# Mutations in a minibinder designed against an archaeal RNA 2',3'-cyclic phosphodiesterase

The target is an RNA 2',3'-cyclic phosphodiesterase from Archaea.

Target sequence: MPRSFIAIEANEEVRNSLNEVQKELEQTGADLKLVRSENIHMTLRFLGDISEDRVGLFEDVINKASKTDPFQIRVKGLGVFPDPGFIRVVWAGVSEGSEKVTSLRREVDKELDKINHPPDDKEFTPHFTIARVKSGKAKSEINSIVENKSDEEWGIVKVDRIELKESELTSKGPIYTTLEKAELG

Starting binder sequence: MKIKLKPPSEITDKELEEIEKALKKDPDPELEFDEEVALEISQYAKSREGFIKALVKYIRRNRQ

Predicted complex (target, then binder):
């Protein structure tokens, strides 16, 4: 079964800005897998494997959770997961609008609880993943880029819908398919 | 050291013990496994040690 998740799409401005960062990351010589421009998104919630006969329940989740006004987010800065000493993900952060994204995630979680989906008790950090890091090669160079761009802004995204998506992993990376869109408001 | 993870259902208890030991010894191992799982685990973990614990826990849960 394909893995599913609930997401907010990036826009062309943010994708273009982040593509320039990705070029810098490649030049470090780090052992990277870059996120393709069309795949750059913010995951609100990973759902894991969901069976086809339950997809309708998750469609209802995003439709009910989307009953809030559209808002804007400012995409800014860079970060890593889990930490600068052990890098596995490089991401772009959110400054303005971060609390609204967190509130939207909380609404999604409330609706998921109603259908008895297992809770996720980890801390939510709004972010757009731009690269996965496969080893510690060139770790200090990655950290330097992240630190130097902590105040850099990547663009504004109007959050006016959320999407239920599924991922199929291929030899060329993941392919995402949208199962349902829910407009905010 | 390069560690490629098989599906959890194919990882024996002995193999899991060896994976955990290898991760504890190598401060920056080359890791390759499901990209979505890697992202989830990396977000949980606020350190290398946390990452190792989370990965081992994920494998154990998904072997059953």
């Amino acid at each position: 079964m394909p893995r599913s998740f609930i997401a907010i799409e990036a826009n062309e401005e943010v994708r273009n800005s982040l593509n320039e960062v990705q070029k810098e990351l490649e030049q470090t010589g780090a052992d990277l897998k870059l996120v393709r421009s069309e795949n750059i998104h913010m995951t609100l919630r990973f759902l894991g494997d969901i069976s086809e006969d339950r997809v309708g329940l998750f469609e209802d989740v995003i439709n009910k959770a989307s009953k809030t006004d559209p808002f804007q987010i400012r995409v800014k800065g860079l970060g890593v997961f889990p930490d600068p000493g052990f890098i596995r993900v490089v991401w772009a952060g959110v400054s303005e609008g971060s609390e609204k994204v967190t509130s939207l995630r909380r609404e999604v979680d409330k609706e998921l609880d109603k259908i008895n989906h297992p809770p996720d008790d980890k801390e939510f950090t709004p972010h757009f993943t731009i690269a996965r890091v496969k080893s510690g090669k060139a770790k200090s160079e990655i950290n330097s880029i992240v630190e130097n761009k902590s105040d850099e802004e990547w663009g504004i995204v109007k959050v006016d819908r959320i999407e239920l998506k599924e991922s199929e992993l291929t030899s060329k990376g993941p392919i995402y398919t949208t199962l349902e869109k829910a407009e905010l408001g | 050291m390069k560690i490629k993870l098989k599906p959890p259902s194919e990882i024996t208890d002995k193999e899991l013990e060896e994976i955990e030991k290898a991760l504890k010894k190598d401060p920056d191992p080359e890791l390759e496994f499901d990209e979505e799982v890697a992202l989830e685990i990396s977000q949980y973990a606020k350190s290398r040690e946390g990452f190792i614990k989370a990965l081992v826990k994920y494998i154990r849960r998904n072997r059953q």

Nothing here rests on measurement, as every structure and outcome is a computed prediction.

1. The model suggests that D34N with A45L leaves affinity for the target far lower than before. In the starting binder, loop residue D34 only grazes target L169, while A45 in helix 2 rests against target P82. The candidate cannot be placed reliably on the target. Leucine may be too large for the space beside P82, but the lost charge at position 34 could also matter. Neither mutation is kept.

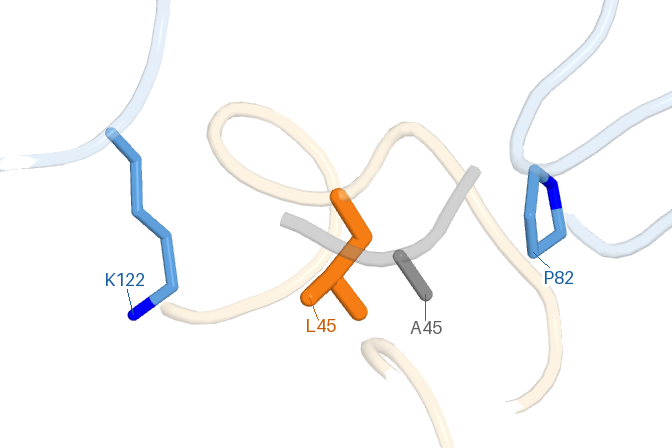
Binder mutation A45L is shown near target P82 and K122, with the old side chain gray, the new one orange and target residues blue. Throughout, dashed lines are the polar contacts of just the one model drawn; the discussion ignores those that don't recur across predictions.

2. The Y44E/F51L variant's predicted engagement with the target fades. Binder Y44 in helix 2 lies against target K122, and F51 in helix 3 meets target P82 and F86. Both mutations remove an aromatic ring, plausibly costing broad packing surfaces, although no dependable pose emerges to show this. The starting design stays.

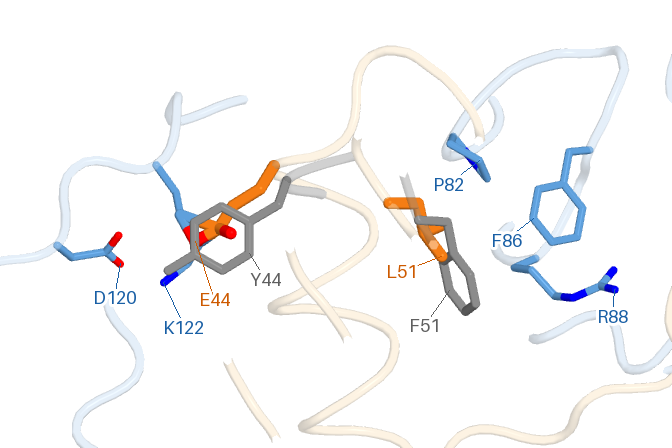
Binder mutations F51L and Y44E are shown with target P82, F86, R88, D120 and K122.

3. Versus the best design so far, the L31E/R48T variant is predicted to be much the weaker binder, and it is discarded. Binder L31 in strand 2 forms a backbone-to-backbone hydrogen bond with target K134, and R48 in helix 3 leans on target F86. The new contacts are uncertain. Glutamate might unsettle the strand, and threonine lacks arginine's reach toward the aromatic ring.

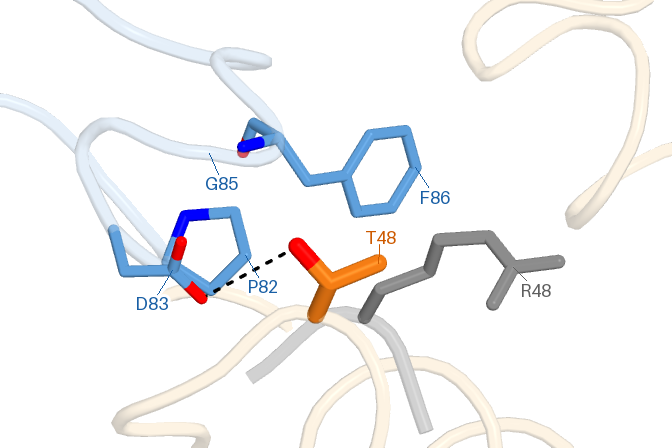
Binder mutation R48T is shown with target P82, D83, G85 and F86.

4. The model suggests that P29A with R48V leaves affinity lower than before. The backbone of binder loop residue P29 originally hydrogen-bonds to target R88. Alanine could make the same bond but would constrain the loop less, while valine shortens the side chain facing target F86. The candidate has no well-defined binding mode and is dropped.

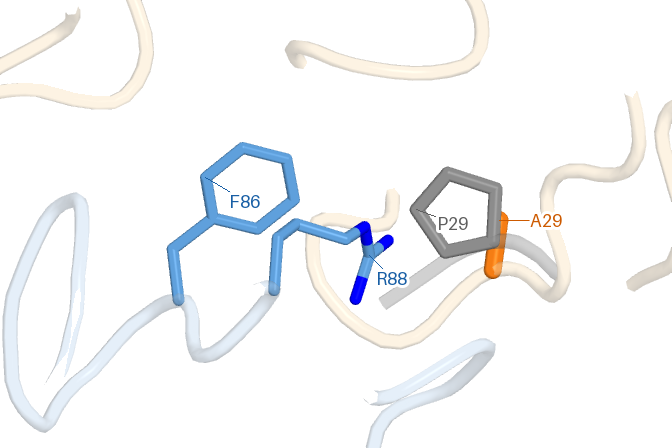
Binder mutation P29A is shown with target F86 and R88.

5. With R48V alone, predicted engagement with the target fades sharply. Again the binder cannot be positioned with confidence, and here a single mutation is responsible. A short, branched side chain probably cannot replace arginine against target F86, where a long chain and a flat, charged tip suit the ring. The contacts do not explain why the loss is milder when P29A is also present. R48 is retained.

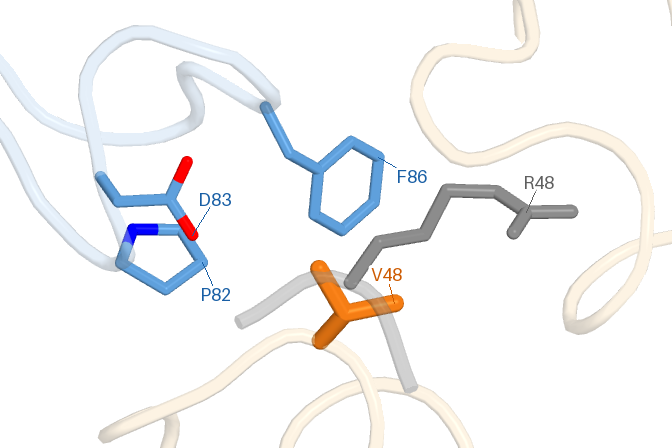
Binder mutation R48V is shown with target P82, D83 and F86.

6. Versus the best design so far, the D28N/E35W/K46W/S47Y variant is expected to be the weaker binder. It removes the charges behind the salt bridges from binder D28 to target K139 and from binder E35 to target K33. It also puts large rings at loop positions 46 and 47, which previously only brush target P82 and D83. Lost charge pairing and crowding are both plausible causes, but the pose is too uncertain to tell. None of the mutations is kept.

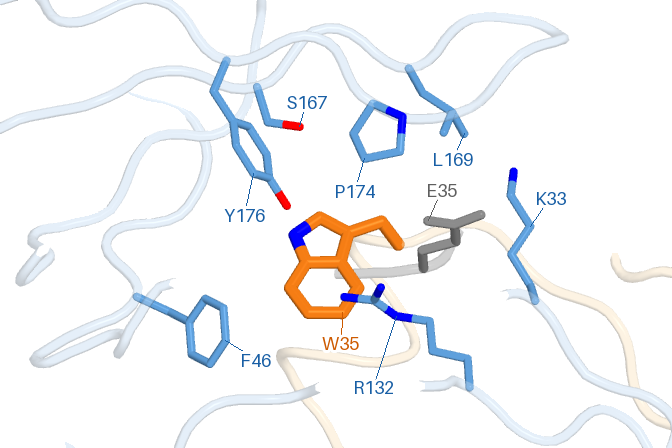
Binder mutation E35W, laid onto the earlier design's pose, is shown with target K33, R132, L169 and their neighbours.

7. The model suggests that A38M leaves affinity for the target higher than before. Neither alanine nor methionine at this helix 2 position touches the target consistently. New contacts appear elsewhere, however: binder D28 meets target F86, V37 meets target R3, and L39 meets target T129. The benefit therefore seems indirect, perhaps because the larger nonpolar side chain adjusts how the helix sits. A38M is carried forward.

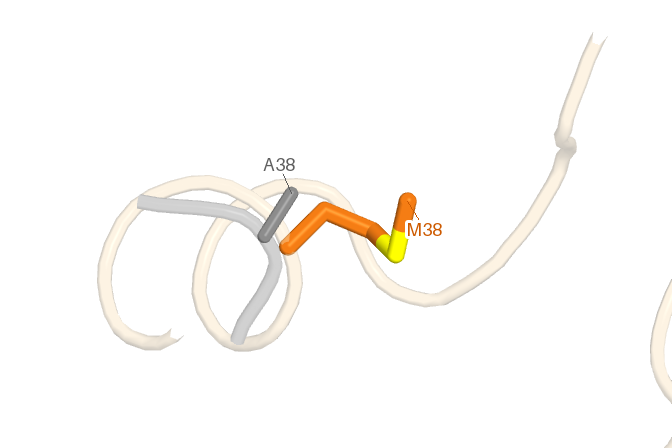
Binder mutation A38M is shown, with no target residue near enough to be drawn.

8. The P29Q/F51M variant's modelled engagement with the target fades markedly. Binder P29 bonds through its backbone to target R88, and F51 sits against target P82 and F86, so both mutations affect the same stretch of the target. No trustworthy placement is found. Exchanging two rings for flexible chains may loosen this region, though their effects cannot be separated. The A38M design stands.

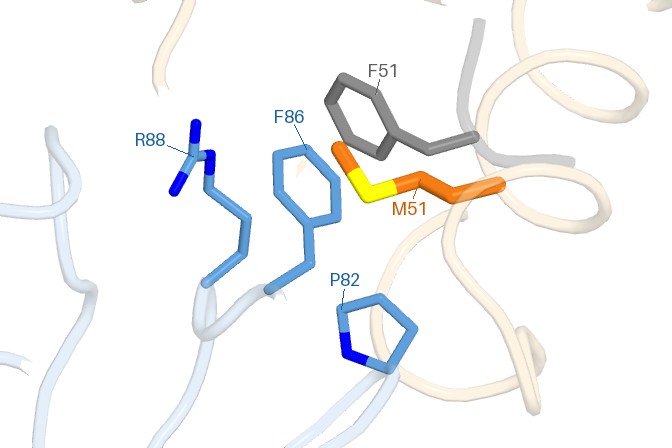
Binder mutation F51M is shown with target P82, F86 and R88.

9. Versus the best design so far, the P29E/E36W/V37E/E40Q variant is predicted to be a far weaker binder. Binder E29 preserves the backbone bond to target R88. In helix 2, W36 spreads over target R3, F5 and F46 but gives up the hydrogen bond to target Y176. Q40 stays against target F46, while salt bridging to target R3 passes from position 40 to binder E37 and D34. Meanwhile binder D28 loses its contact with target F86, its salt bridge to R88 and its hydrogen bond to the G136 backbone. This disruption beside the replaced proline may outweigh the added contacts. The candidate is set aside.

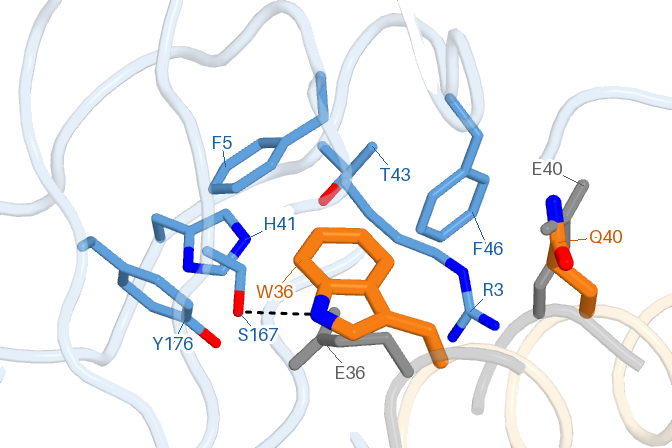
Binder mutations E36W and E40Q are shown with target residues including R3, F5, F46, S167 and Y176.

10. The model suggests that E40D with Y44P leaves affinity much lower than before. Binder D40 keeps the contacts with target R3 and F46 and adds a salt bridge and a backbone hydrogen bond to target K122. P44 still touches K122 but lacks tyrosine's contact with F46, and binder D28 again parts from target F86 and R88. Proline cannot donate a helical hydrogen bond and may distort the end of helix 2, although the shorter acid could contribute too. Neither mutation is adopted.

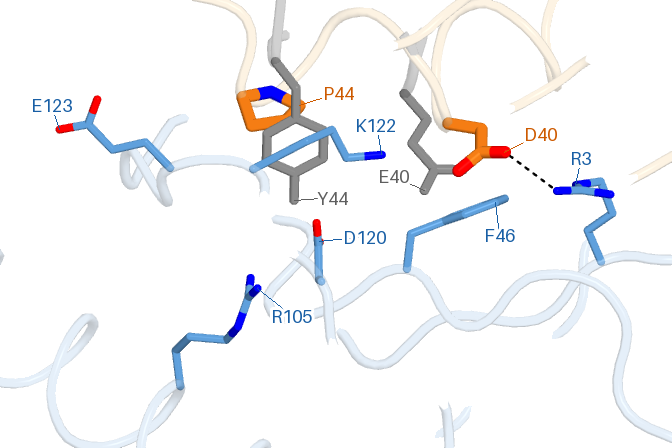
Binder mutations Y44P and E40D are shown with target R3, F46, R105, D120, K122 and E123.

11. The E35D/L39D variant's predicted engagement with the target intensifies. In helix 2, binder E35 forms a salt bridge only with target K33, whereas D35 pairs with both K33 and R132. Binder L39 lies against target V89 and T129, whereas D39 also pairs with R132. Short acidic side chains appear to suit this basic patch, though neither mutation is tested alone. Elsewhere, binder S42 gains contact with target F81 and P82, and E40 loses its salt bridge to target R3. Both mutations join A38M.

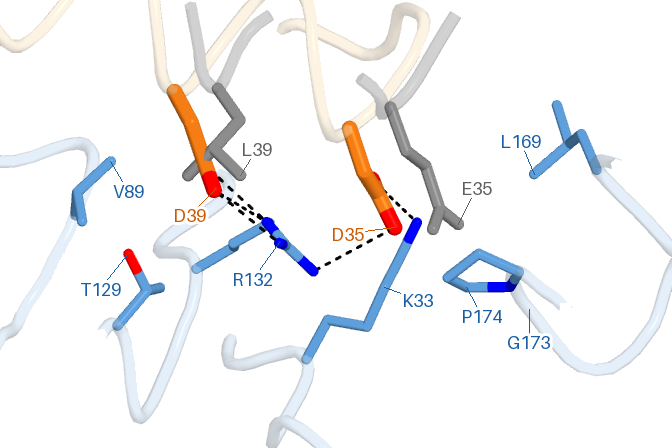
Binder mutations E35D and L39D are shown with target residues including K33, V89, T129 and R132.

12. Versus the best design so far, the S42A variant is predicted to be about as good a binder. Serine at this helix 2 position touches target F81 and P82, whereas alanine keeps only F81, and binder F51 gains contact with target R88. The hydroxyl group seems to add little on this nonpolar surface. The mutation is not taken up from this candidate.

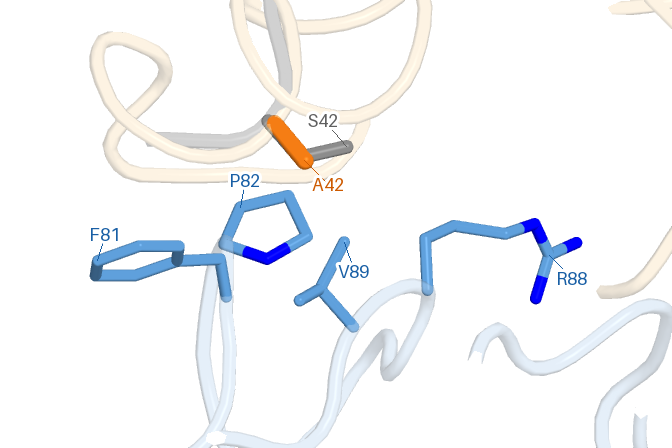
Binder mutation S42A is shown with target F81, P82, R88 and V89.

13. The model suggests that D34P, E40W, S42D and K46G together leave affinity far lower than before. Binder P34 loses aspartate's salt bridge to target R3, and W40 leaves target F46 and merely skims K122. The binder shifts, with D42 bonding to target T129 and R132 and the G46 backbone to that of target P82. Binder D35 loses its hold on R132, so the new acid may displace an existing partner instead of adding to it. The candidate is rejected.

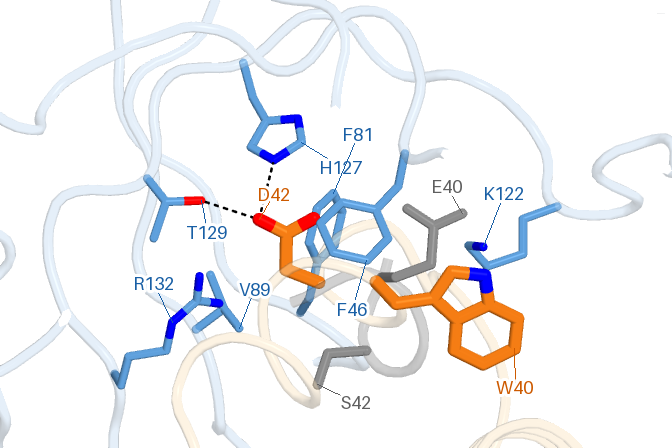
Binder mutations S42D and E40W are shown with target residues including F46, F81, K122, T129 and R132.

14. The A45E/R48M variant's computed engagement with the target fades. Binder E45 hardly meets target P82, on which alanine rests, while M48 still lies against target F86. Binder Q43 also loses its hydrogen bond to the backbone of target T125. Glutamate may fit poorly beside the nonpolar proline, and methionine may supply arginine's length without its attraction to an aromatic face. Both mutations are left behind.

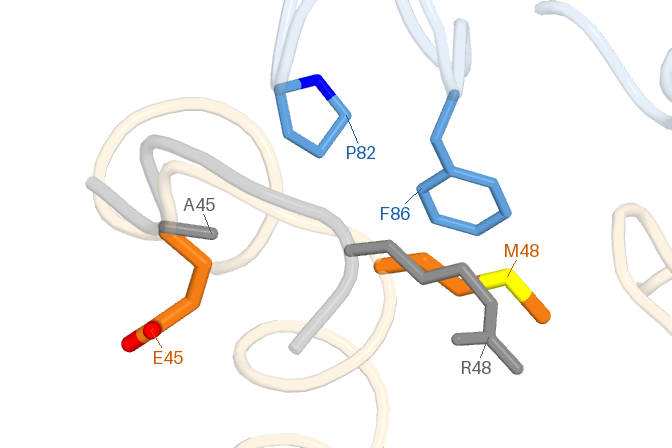
Binder mutations R48M and A45E are shown with target P82 and F86.

15. Versus the best design so far, the V37A/Y44N variant is expected to bind about equally well. In helix 2, A37 gives up valine's contacts with target R3 and F46. N44 stays on target K122 but loses tyrosine's contact with E123 and hydrogen bond to R105. Binder E40 and Y58 now engage target R3, which may compensate. Neither original side chain seems indispensable in this setting, but the best design so far is unchanged.

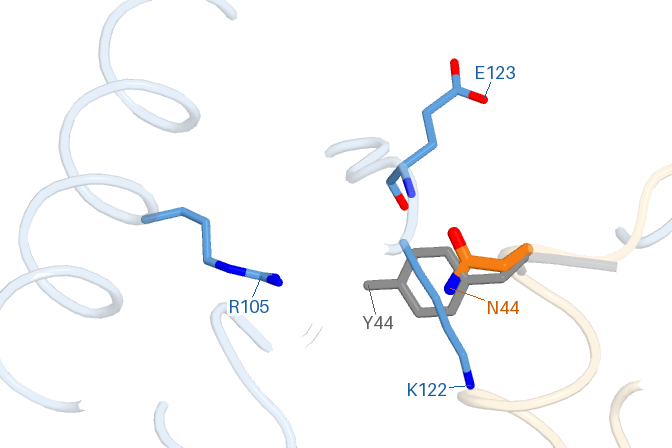
Binder mutation Y44N is shown with target R105, K122 and E123.

16. The model suggests that D34P with D35L leaves affinity greatly reduced. The salt bridges from binder D34 to target R3 and from D35 to target K33 and R132 all disappear. Instead P34 touches target L169 and L35 touches target V35 and R132, while binder E36 loses its hydrogen bond to target Y176. Nonpolar contact appears to be a poor substitute for charge pairing here, and both aspartates are retained.

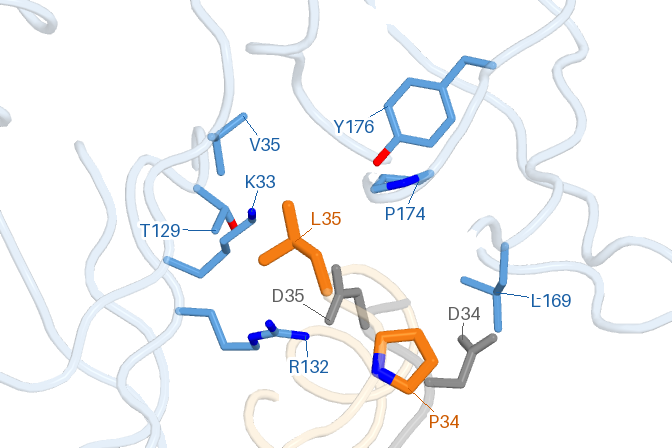
Binder mutations D35L and D34P are shown with target residues including K33, V35, R132 and L169.

17. The S9K/F33M/E36L/S42A variant's predicted engagement with the target intensifies. Binder loop positions 9 and 33 make no lasting target contact before or after. L36 gives up glutamate's hydrogen bonds to target S167 and Y176 and nestles against target F5 and F46, while A42 keeps serine's contacts with target F81 and P82. Binder M38 now reaches target R88, D39 meets target T129, and the D35 backbone bonds to target R132. Leucine's fit to the aromatic patch is an appealing explanation, particularly as S42A alone is neutral, but indirect effects of the other mutations cannot be excluded. All four are kept.

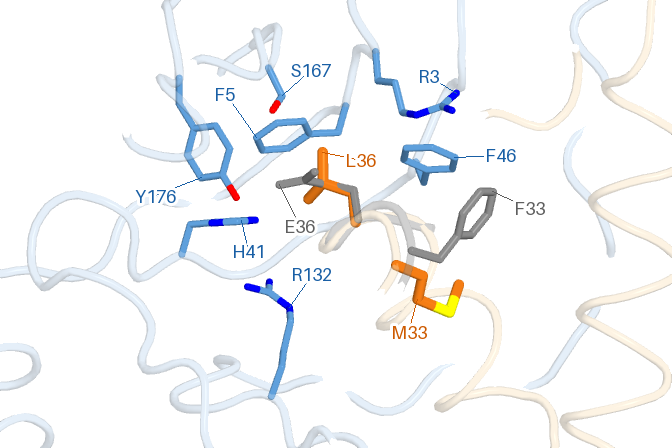
Binder mutations E36L and F33M are shown with target residues including F5, F46, R132, S167 and Y176.

Candidate 17 is the best design overall. It carries S9K, F33M, E35D, E36L, A38M, L39D and S42A, has a confidently modelled interface, and is predicted to bind far better than the starting design.

Final binder sequence: MKIKLKPPKEITDKELEEIEKALKKDPDPELEMDDLVMDEIAQYAKSREGFIKALVKYIRRNRQ

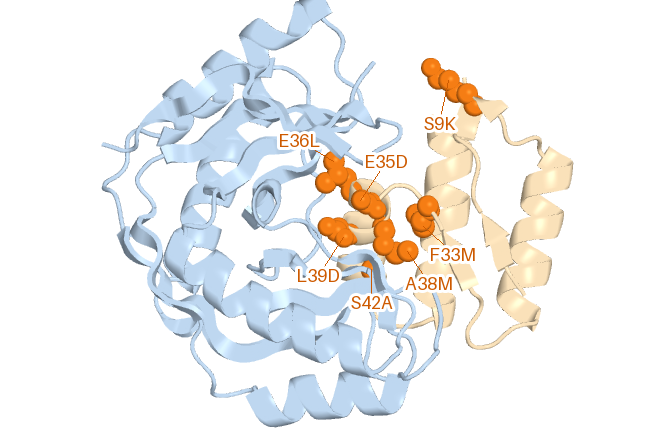
The whole final complex is shown with the target pale blue, the binder pale orange and the side chains that differ from the start as orange spheres.

The predictions favor a binder whose helix 2 and preceding loop present acids to the target's basic residues. Aspartate at binder position 34 faces target R3, at 35 it faces K33 and R132, and at 39 it faces R132. Among these acids, the favored design places leucine at 36 against target F5 and F46, methionine at 38 near target R88, and small residues against target F81 and P82, namely alanine or serine at 42 and alanine at 45. Only the gain from M38 is isolated, and the others come from combinations.

The predictions also favor keeping the hold on target P82, F86 and R88, with arginine at binder position 48, an aromatic ring at 51, and D28 and P29 in the loop. The evidence is most direct for R48. Nearby, the backbone of binder L31 pairs with that of target K134. Binder positions 37 and 44 appear more tolerant, accepting alanine and asparagine together.

The changes to avoid, on these predictions, are short branched residues at binder position 48, loss of the acids at 34 and 35, larger or charged residues at 45, aspartate at 42, proline at 44, and replacement of P29, E40 or F51. Most of these are implicated only alongside other mutations. New contacts are not sufficient in themselves, since several candidates that add them while disturbing binder D28 or D35 are predicted to bind much more weakly.